Antibody Substitutions Against a HEAT Repeat Protein

A tryptophan near the end of a helix was the landmark of this site on a HEAT repeat protein from Zetaproteobacteria. The binder was an antibody Fv. All structures and outcomes here came from computer prediction, not from the bench.

Target sequence: MVEEFANDEERTLFLLETLLNKNESLQLRDSAATYLGHHDSDKALKSLIECACNDHEDARLLTACGDAIAEIWDRNKNFDIDVVLAQVAIPAQLEIRGWINSK

Starting Fv: VH: EVQLVESGGGLVQPGGSLRLSCAASGFTLPDYSIHWVRQAPGKGLEWVAVISPGLDLTAYADSVKGRFTISADTSKNTAYLQMNSLRAEDTAVYYCARSGPSPSQREVYWGQGTLVTVSS VL: DIQMTQSPSSLSASVGDRVTITCRASQDIYDSLAWYQQKPGKAPKLLIYSADDLESGVPSRFSGSGSGTDFTLTISSLQPEDFATYYCQQTYDASWTFGQGTKVEIK

Co-folded model of the target and the binder:
Amino acid sequence: MVEEFANDEERTLFLLETLLNKNESLQLRDSAATYLGHHDSDKALKSLIECACNDHEDARLLTACGDAIAEIWDRNKNFDIDVVLAQVAIPAQLEIRGWINSK
Amino acid sequence: EVQLVESGGGLVQPGGSLRLSCAASGFTLPDYSIHWVRQAPGKGLEWVAVISPGLDLTAYADSVKGRFTISADTSKNTAYLQMNSLRAEDTAVYYCARSGPSPSQREVYWGQGTLVTVSS
Amino acid sequence: DIQMTQSPSSLSASVGDRVTITCRASQDIYDSLAWYQQKPGKAPKLLIYSADDLESGVPSRFSGSGSGTDFTLTISSLQPEDFATYYCQQTYDASWTFGQGTKVEIK
């Protein structure tokens, strides 16, 4: 990501657009999921969940979304992870459950 | 102290509607999830629906999909179950229950229930 | 849906008896299993969560065991206040499912 951003909100909007753009390369979308997981943004979390719920997405991207969701949840504990698990595609679900079981 | 108080139950004709309320106190609603669970007279427990108010995510049992809607008003710390197109088999005591946010906090707190009777 | 099969459906016992109730899940639910006690006209009361963790305020005569698909609730010495219906519940999936219940009656 060789982009100059005025603030964290602009960076987050760019990353979530990249994540949700099916025409972007898998490498860029995977990187976007990872970076979004490092920040506590409601928009980032909702975009990760949206992507993770699409079982037509590449399994590696779904796993990256699952990892990012789990990181956000572990830092904040301000939502019920079980409701997310009920919604997401299997690769994301397995990653999140792996996070919970490793604790 | 965590408390959940259900209200809005009553007698309704088949095809009618009711809205149940689950008033929560002792915790902030968005951090948790709220379930509705029902128990028909003399029968076991049946899960109905869940909401995560912080994520605006919901799920429903197949038996109620398209007829029931779970929602929450975080400003009132209250969850709701809108029940439409009611059938005789929807007759039950309806409980709300709180769960989450994490596996280590899987203690579930229950309300005392509100009775819904669907009868001609 | 994860099916929970509980047995027996009822049993008769005397005060002081050791009582066991079993619960089987249709798939691996790890330790995501809870046990409840319910008396007529009352909400379910949580006894055990995470298969073997005793809820605060629940007497130590109650214990849970098992993992994966097979779980057991044990009451080591039945007391008069323990005559009730007991339910298992899987908490692995947010779409909760419950066993059919076991009614424990006085002999």

Numbering ran sequentially along each chain. H: and L: mark heavy- and light-chain residues, and target residues have no prefix. Each candidate was compared with the parent, the best design up to that point.

1. H:S102D changed a CDR-H3 serine resting on Trp73, and L:Y30H a CDR-L1 tyrosine with no lasting contact. Predicted binding was stronger, and this became the parent. H:Asp102 kept Trp73 and added a salt bridge to Lys77, while L:His30 grazed Asn101. The charge pairing may have helped, though it was not tested alone.

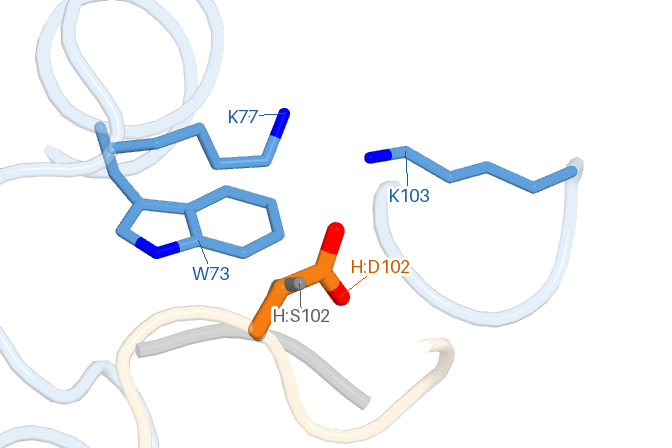
H:S102D near Trp73 and Lys77, with the old side chain gray, the new one orange and target residues blue. Throughout, dashed lines are the polar contacts of just the one model drawn; the description keeps to bonds found in a majority of the models.

2. H:Y32A removed a CDR-H1 ring grazing Asp80, H:D102L removed the Lys77 salt bridge, and H:P103K replaced a proline lying against Trp73, Ile81 and Ile100. Predicted binding was far weaker. No reliable pose emerged; lysine plausibly suited that nonpolar patch poorly.

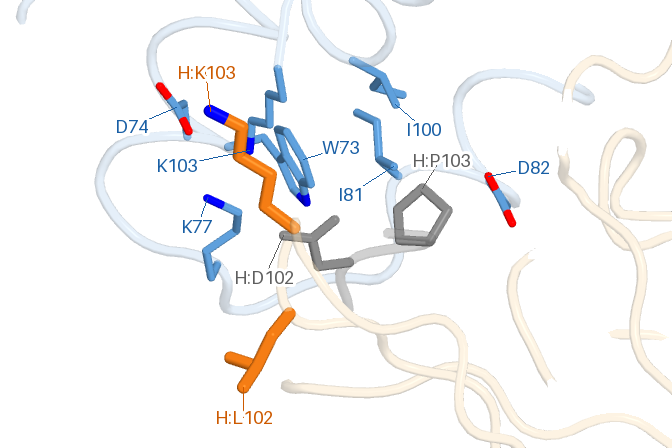
H:P103K and H:D102L laid onto the parent's pose near Trp73, Lys77 and Ile100.

3. H:Y32A recurred with H:L57H, at a CDR-H2 leucine touching Val84 and Gln87, and L:A94D, at a CDR-L3 alanine against Asp82. The candidate was greatly inferior by the score and could not be placed confidently. Repulsion between L:Asp94 and Asp82 was one possible cause.

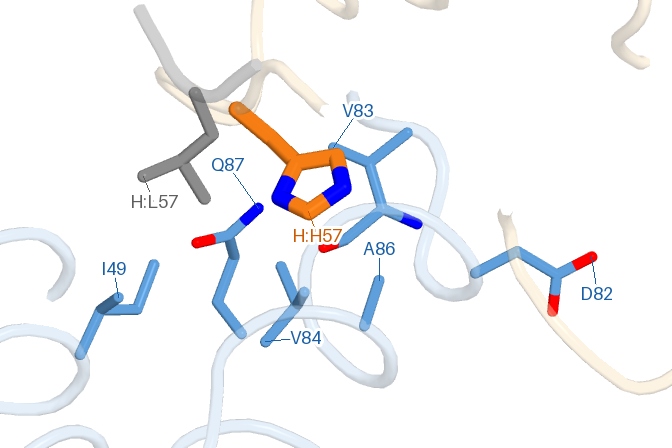
H:L57H laid onto the parent's pose near Val83, Val84 and Gln87.

4. H:S52L enlarged a CDR-H2 serine on Val83. H:P101N replaced a proline that touched Lys77 and Phe79 and made backbone hydrogen bonds to Trp73 and Ile81, while H:S104R changed a serine with no regular partner. The set was predicted to strengthen binding and was carried forward. H:Leu52 added Phe79, and H:Asn101 hydrogen-bonded to the backbone of Lys77 and Asp80. H:Arg104 lay against Trp73, Ile100 and Lys103 and formed a salt bridge with Asp74. These gains apparently outweighed its closeness to positive Lys77 and the loss of the H:Asp102 salt bridge.

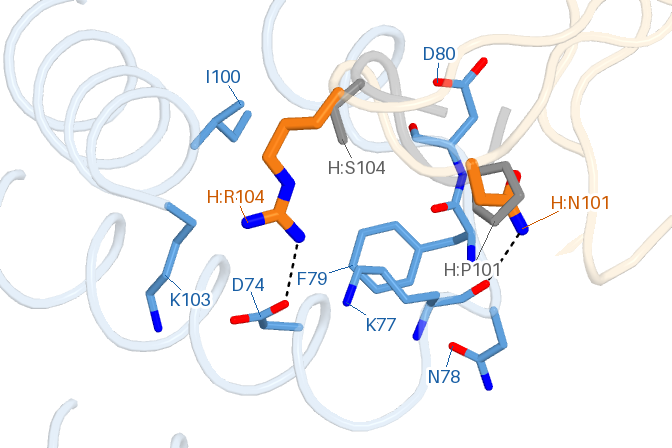
H:P101N and H:S104R near Asp74, Lys77, Phe79 and Asp80.

5. H:S33W replaced a CDR-H1 serine hydrogen-bonded to Asp80, and L:Y92H a CDR-L3 tyrosine that lay against Arg97 and bonded to it through the backbone. Predicted binding became much weaker. The pose was uncertain, but tryptophan probably crowded Asp80.

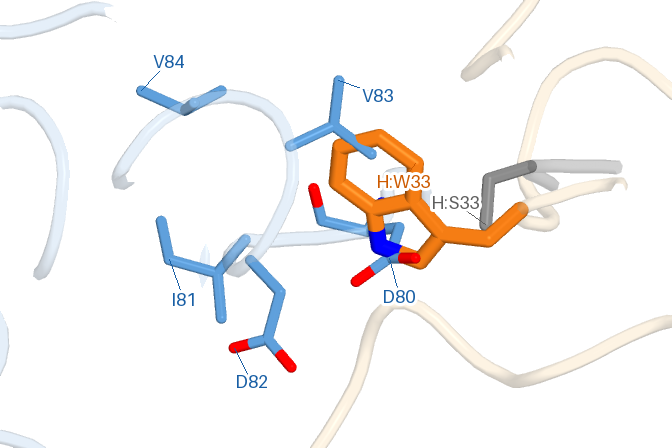
H:S33W laid onto the parent's pose near Asp80 and Val83.

6. H:L52Y and H:L57H exchanged two leucines that together covered Phe79, Val83, Val84 and Gln87. By the score, the pair was far inferior. No dependable complex resulted, perhaps because rigid, partly polar rings fitted the valines less well.

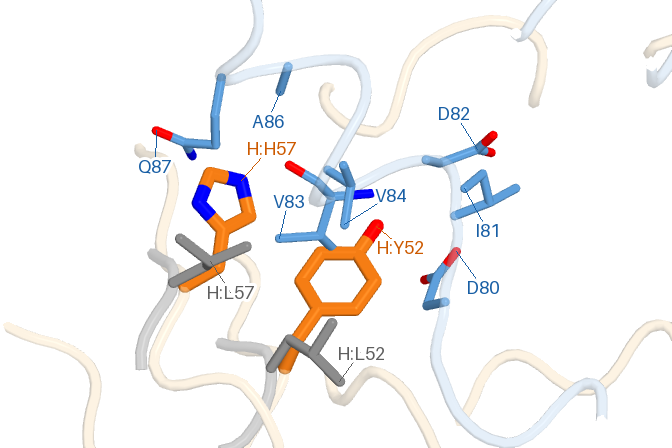
H:L57H and H:L52Y laid onto the parent's pose near Val83, Val84 and Gln87.

7. H:G54S altered a glycine grazing Lys46, H:D102S an aspartate on Trp73 and Lys77, and H:P103I the proline on Trp73, Ile81 and Ile100. These were predicted to weaken binding sharply. H:Ser54 and H:Ser102 made only glancing contacts, H:Ile103 traded Ile81 for Lys103, and H:Asn101 lost its bonds to Trp73 and Asp80. Proline may have been holding the loop in shape.

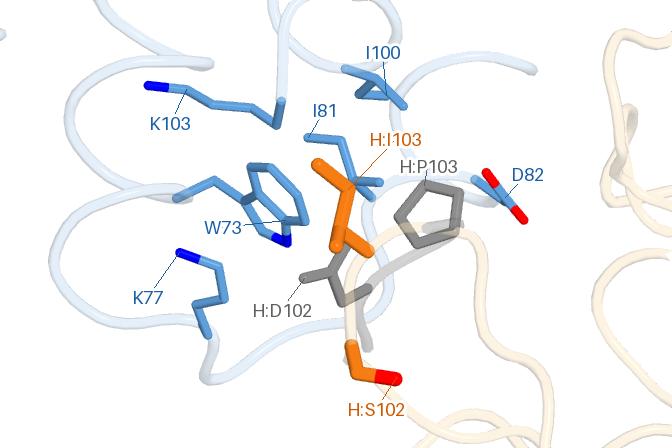
H:P103I and H:D102S near Trp73, Ile81 and Ile100.

8. H:P103D changed the same proline, and L:Y92W enlarged the ring against Arg97. Predicted binding was far weaker, with no trustworthy pose. Burying a carboxylate among Trp73 and two isoleucines would likely have been costly, although L:Trp92 could have contributed.

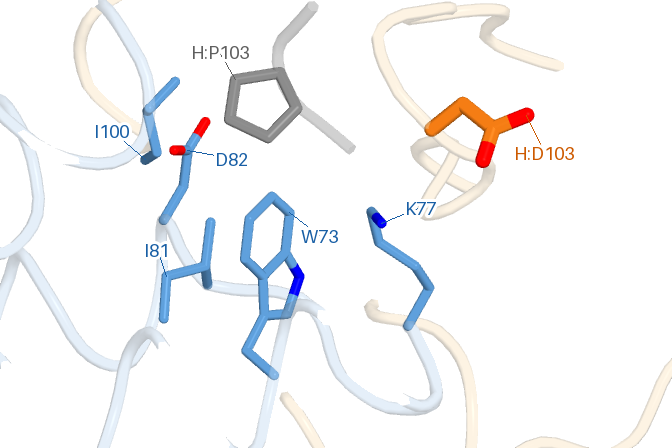
H:P103D laid onto the parent's pose near Trp73, Ile81 and Ile100.

9. H:L55A shortened a CDR-H2 leucine touching Leu45, Lys46, Ile49 and Phe79, and H:R106G removed CDR-H3 salt bridges to Asp80 and Asp82. The result was markedly inferior by the score. Alanine only brushed Lys46 and Ile49, and glycine held no contact, so lost packing and lost charge pairing were both plausible causes.

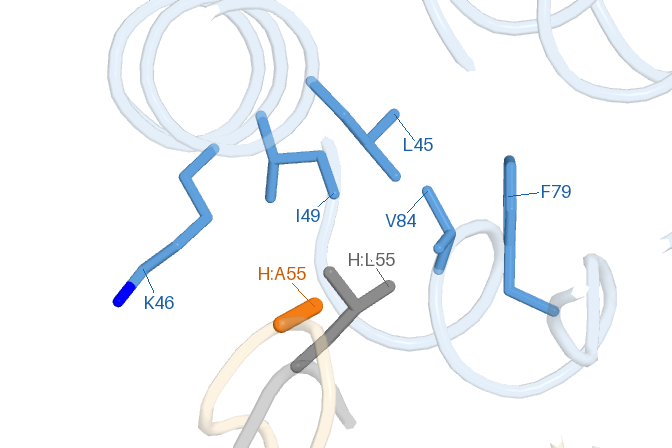
H:L55A near Leu45, Lys46, Ile49 and Phe79.

10. H:S33G removed the hydroxyl beside Asp80, and L:H30Y replaced a histidine by then hydrogen-bonded to Asn101. Predicted binding was weaker. Glycine still bonded to Asp80 through its backbone, while tyrosine touched Asn101 without a hydrogen bond. The original polar side chains seemed the better partners.

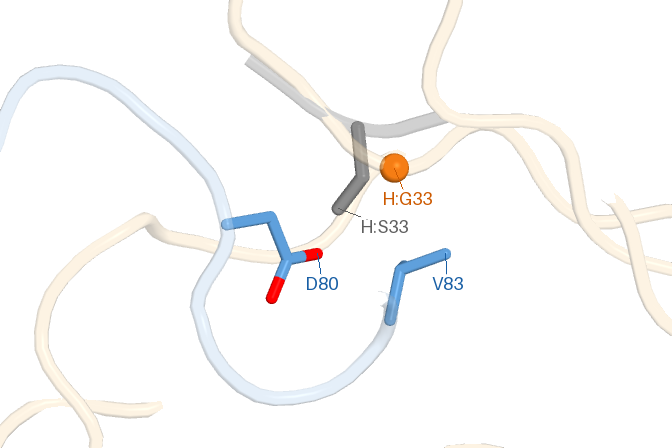
H:S33G near Asp80 and Val83.

11. H:L57I changed the leucine on Val83, Val84 and Gln87, H:R104S removed the arginine spanning Trp73 and Asp74, and L:D31S altered a CDR-L1 residue without stable contacts. Together they were predicted to weaken binding greatly. Isoleucine kept all three partners and neither serine engaged the target, making the missing arginine the likeliest cause.

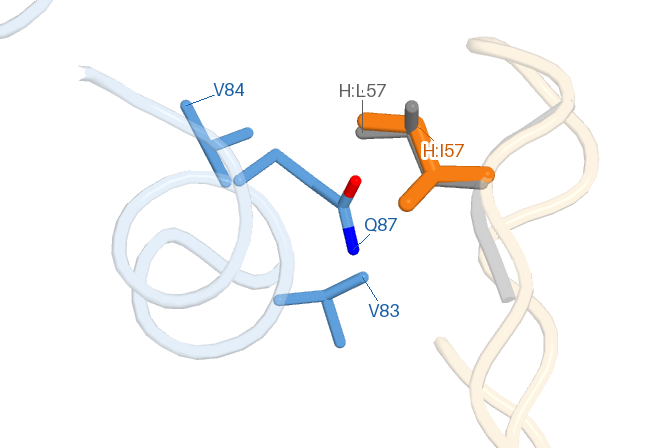
H:L57I near Val83, Val84 and Gln87.

12. H:D31E lengthened a CDR-H1 aspartate skimming Asn78 and Phe79, and H:S33T added a methyl group to the serine bonded to Asp80. Though conservative, the pair was far inferior by the score. No convincing pose was found, possibly because there was little room beside Asp80.

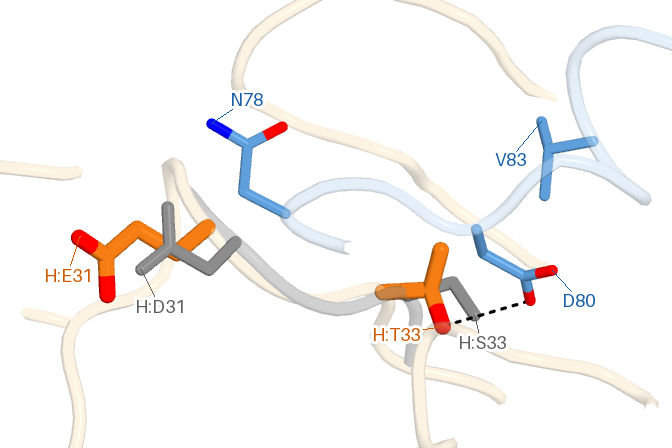
H:S33T and H:D31E near Asn78 and Asp80.

13. H:N101P restored proline where asparagine had bonded to Trp73, Lys77 and Asp80. In CDR-L3, L:T91H changed a threonine grazing Asp82, and L:Y92Q the tyrosine on Arg97. Predicted binding was stronger, making this the parent. Proline regained the backbone bond with Ile81, L:Gln92 added a hydrogen bond to Arg97, and L:His91 still only grazed Asp82. Nearby, L:Asp93 settled against Leu85 and Ala86. The new bonds may have helped, but no single substitution could be credited.

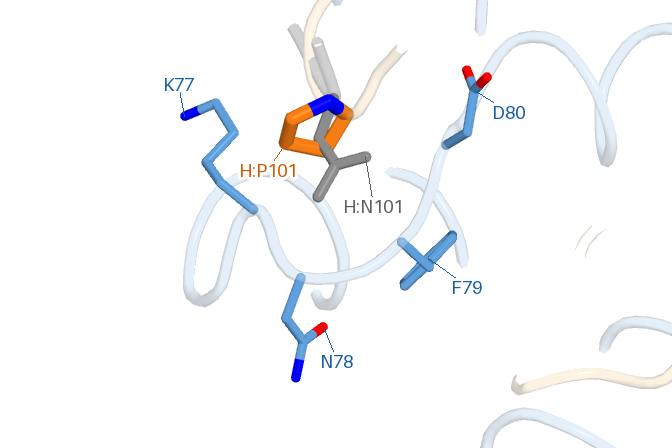
H:N101P near Lys77, Phe79 and Asp80.

14. H:G100P replaced a CDR-H3 glycine brushing Asp80, and L:A94V enlarged an alanine that touched Val83 and shared a backbone hydrogen bond with Asp82. The candidate was much inferior by the score, and its placement was unresolved. Proline could have distorted the loop, or valine obstructed the close backbone approach.

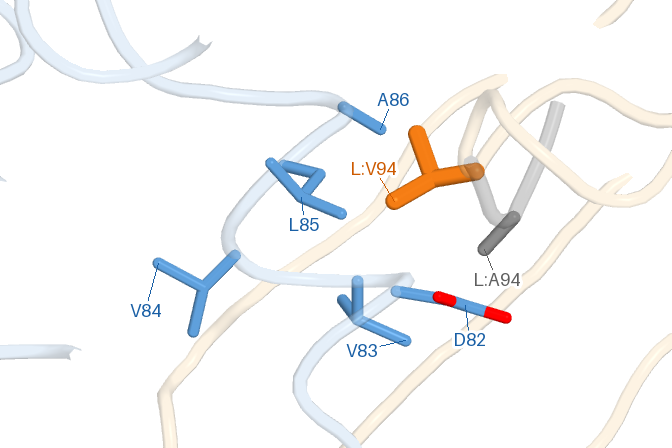
L:A94V laid onto the parent's pose near Asp82 and Val83.

15. H:S33N and H:S99N enlarged two serines, the first bonded to Asp80 and the second, in CDR-H3, just reaching it. They were predicted to weaken binding severely. No credible pose remained, again suggesting limited space around Asp80.

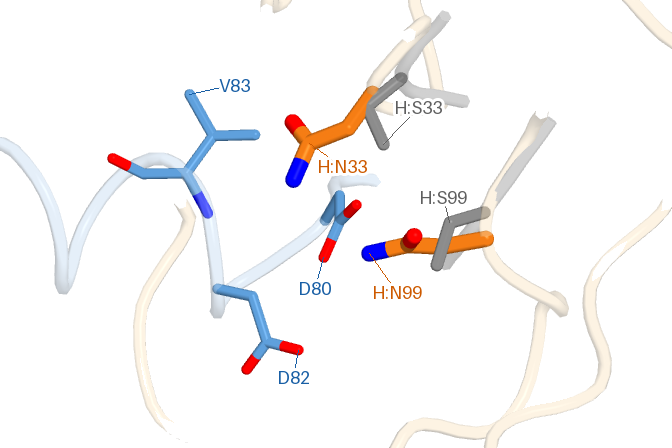
H:S33N and H:S99N laid onto the parent's pose near Asp80 and Asp82.

16. H:L55F changed the leucine on Leu45, Lys46 and Phe79, H:D56G a neighbor with no persistent contact, and H:P101A the proline on Lys77 and Phe79. Predicted binding was much weaker. Phenylalanine added Ile49 and glycine stayed unengaged, but alanine lost Lys77 and the Ile81 backbone bond, which suggested a less well seated CDR-H3.

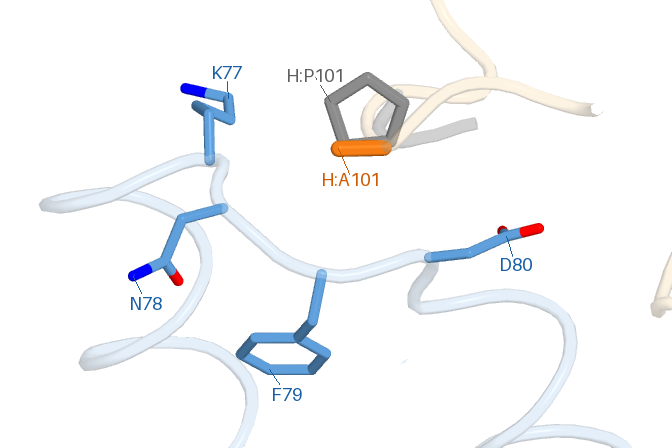
H:P101A near Lys77, Asn78 and Phe79.

17. H:P101D replaced that proline again, and L:H30Y the histidine against Asn101. By the score, this was far inferior. Aspartate merely skimmed Trp73, Lys77 and Phe79, both backbone bonds vanished, and tyrosine lost Asn101. Unlike asparagine, aspartate could not donate side-chain hydrogen bonds to the target backbone, a possible reason for its poor fit.

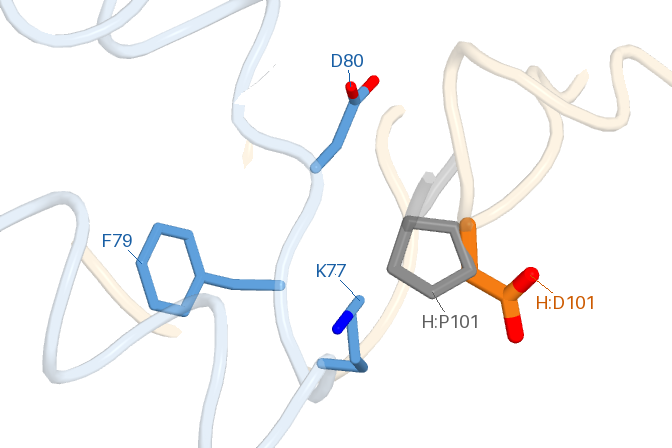
H:P101D near Lys77, Phe79 and Asp80.

Candidate 13 was the best overall, with a confidently modelled interface and far stronger predicted binding than the start. It carried H:S52L, H:S102D, H:S104R, L:Y30H, L:T91H and L:Y92Q.

Final Fv: VH: EVQLVESGGGLVQPGGSLRLSCAASGFTLPDYSIHWVRQAPGKGLEWVAVILPGLDLTAYADSVKGRFTISADTSKNTAYLQMNSLRAEDTAVYYCARSGPDPRQREVYWGQGTLVTVSS VL: DIQMTQSPSSLSASVGDRVTITCRASQDIHDSLAWYQQKPGKAPKLLIYSADDLESGVPSRFSGSGSGTDFTLTISSLQPEDFATYYCQQHQDASWTFGQGTKVEIK

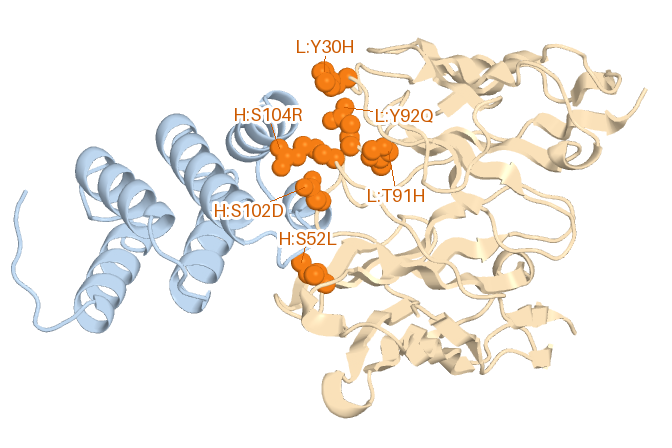
The final complex, with the target pale blue, the binder pale orange and side chains differing from the start as orange spheres.

Because substitutions always came in groups, the preferences at individual positions remained inferences. The predictions favored a CDR-H3 fitted around Trp73, with H:Pro101 making backbone bonds (asparagine was also accommodated), H:Asp102 beside Lys77, H:Pro103 on the nonpolar patch and H:Arg104 reaching Asp74. They favored leucines at H:52, H:55 and H:57 over Leu45, Phe79, Val83 and Val84, and a small hydroxyl at H:33 for Asp80. In the light chain, they favored polar L:Gln92 and L:Asp93 at Arg97, L:His30 at Asn101 and small L:Ala94 against Asp82. They disfavored extra bulk beside Asp80, charge at H:103, acid at H:101 or L:94, and rings in place of the CDR-H2 leucines.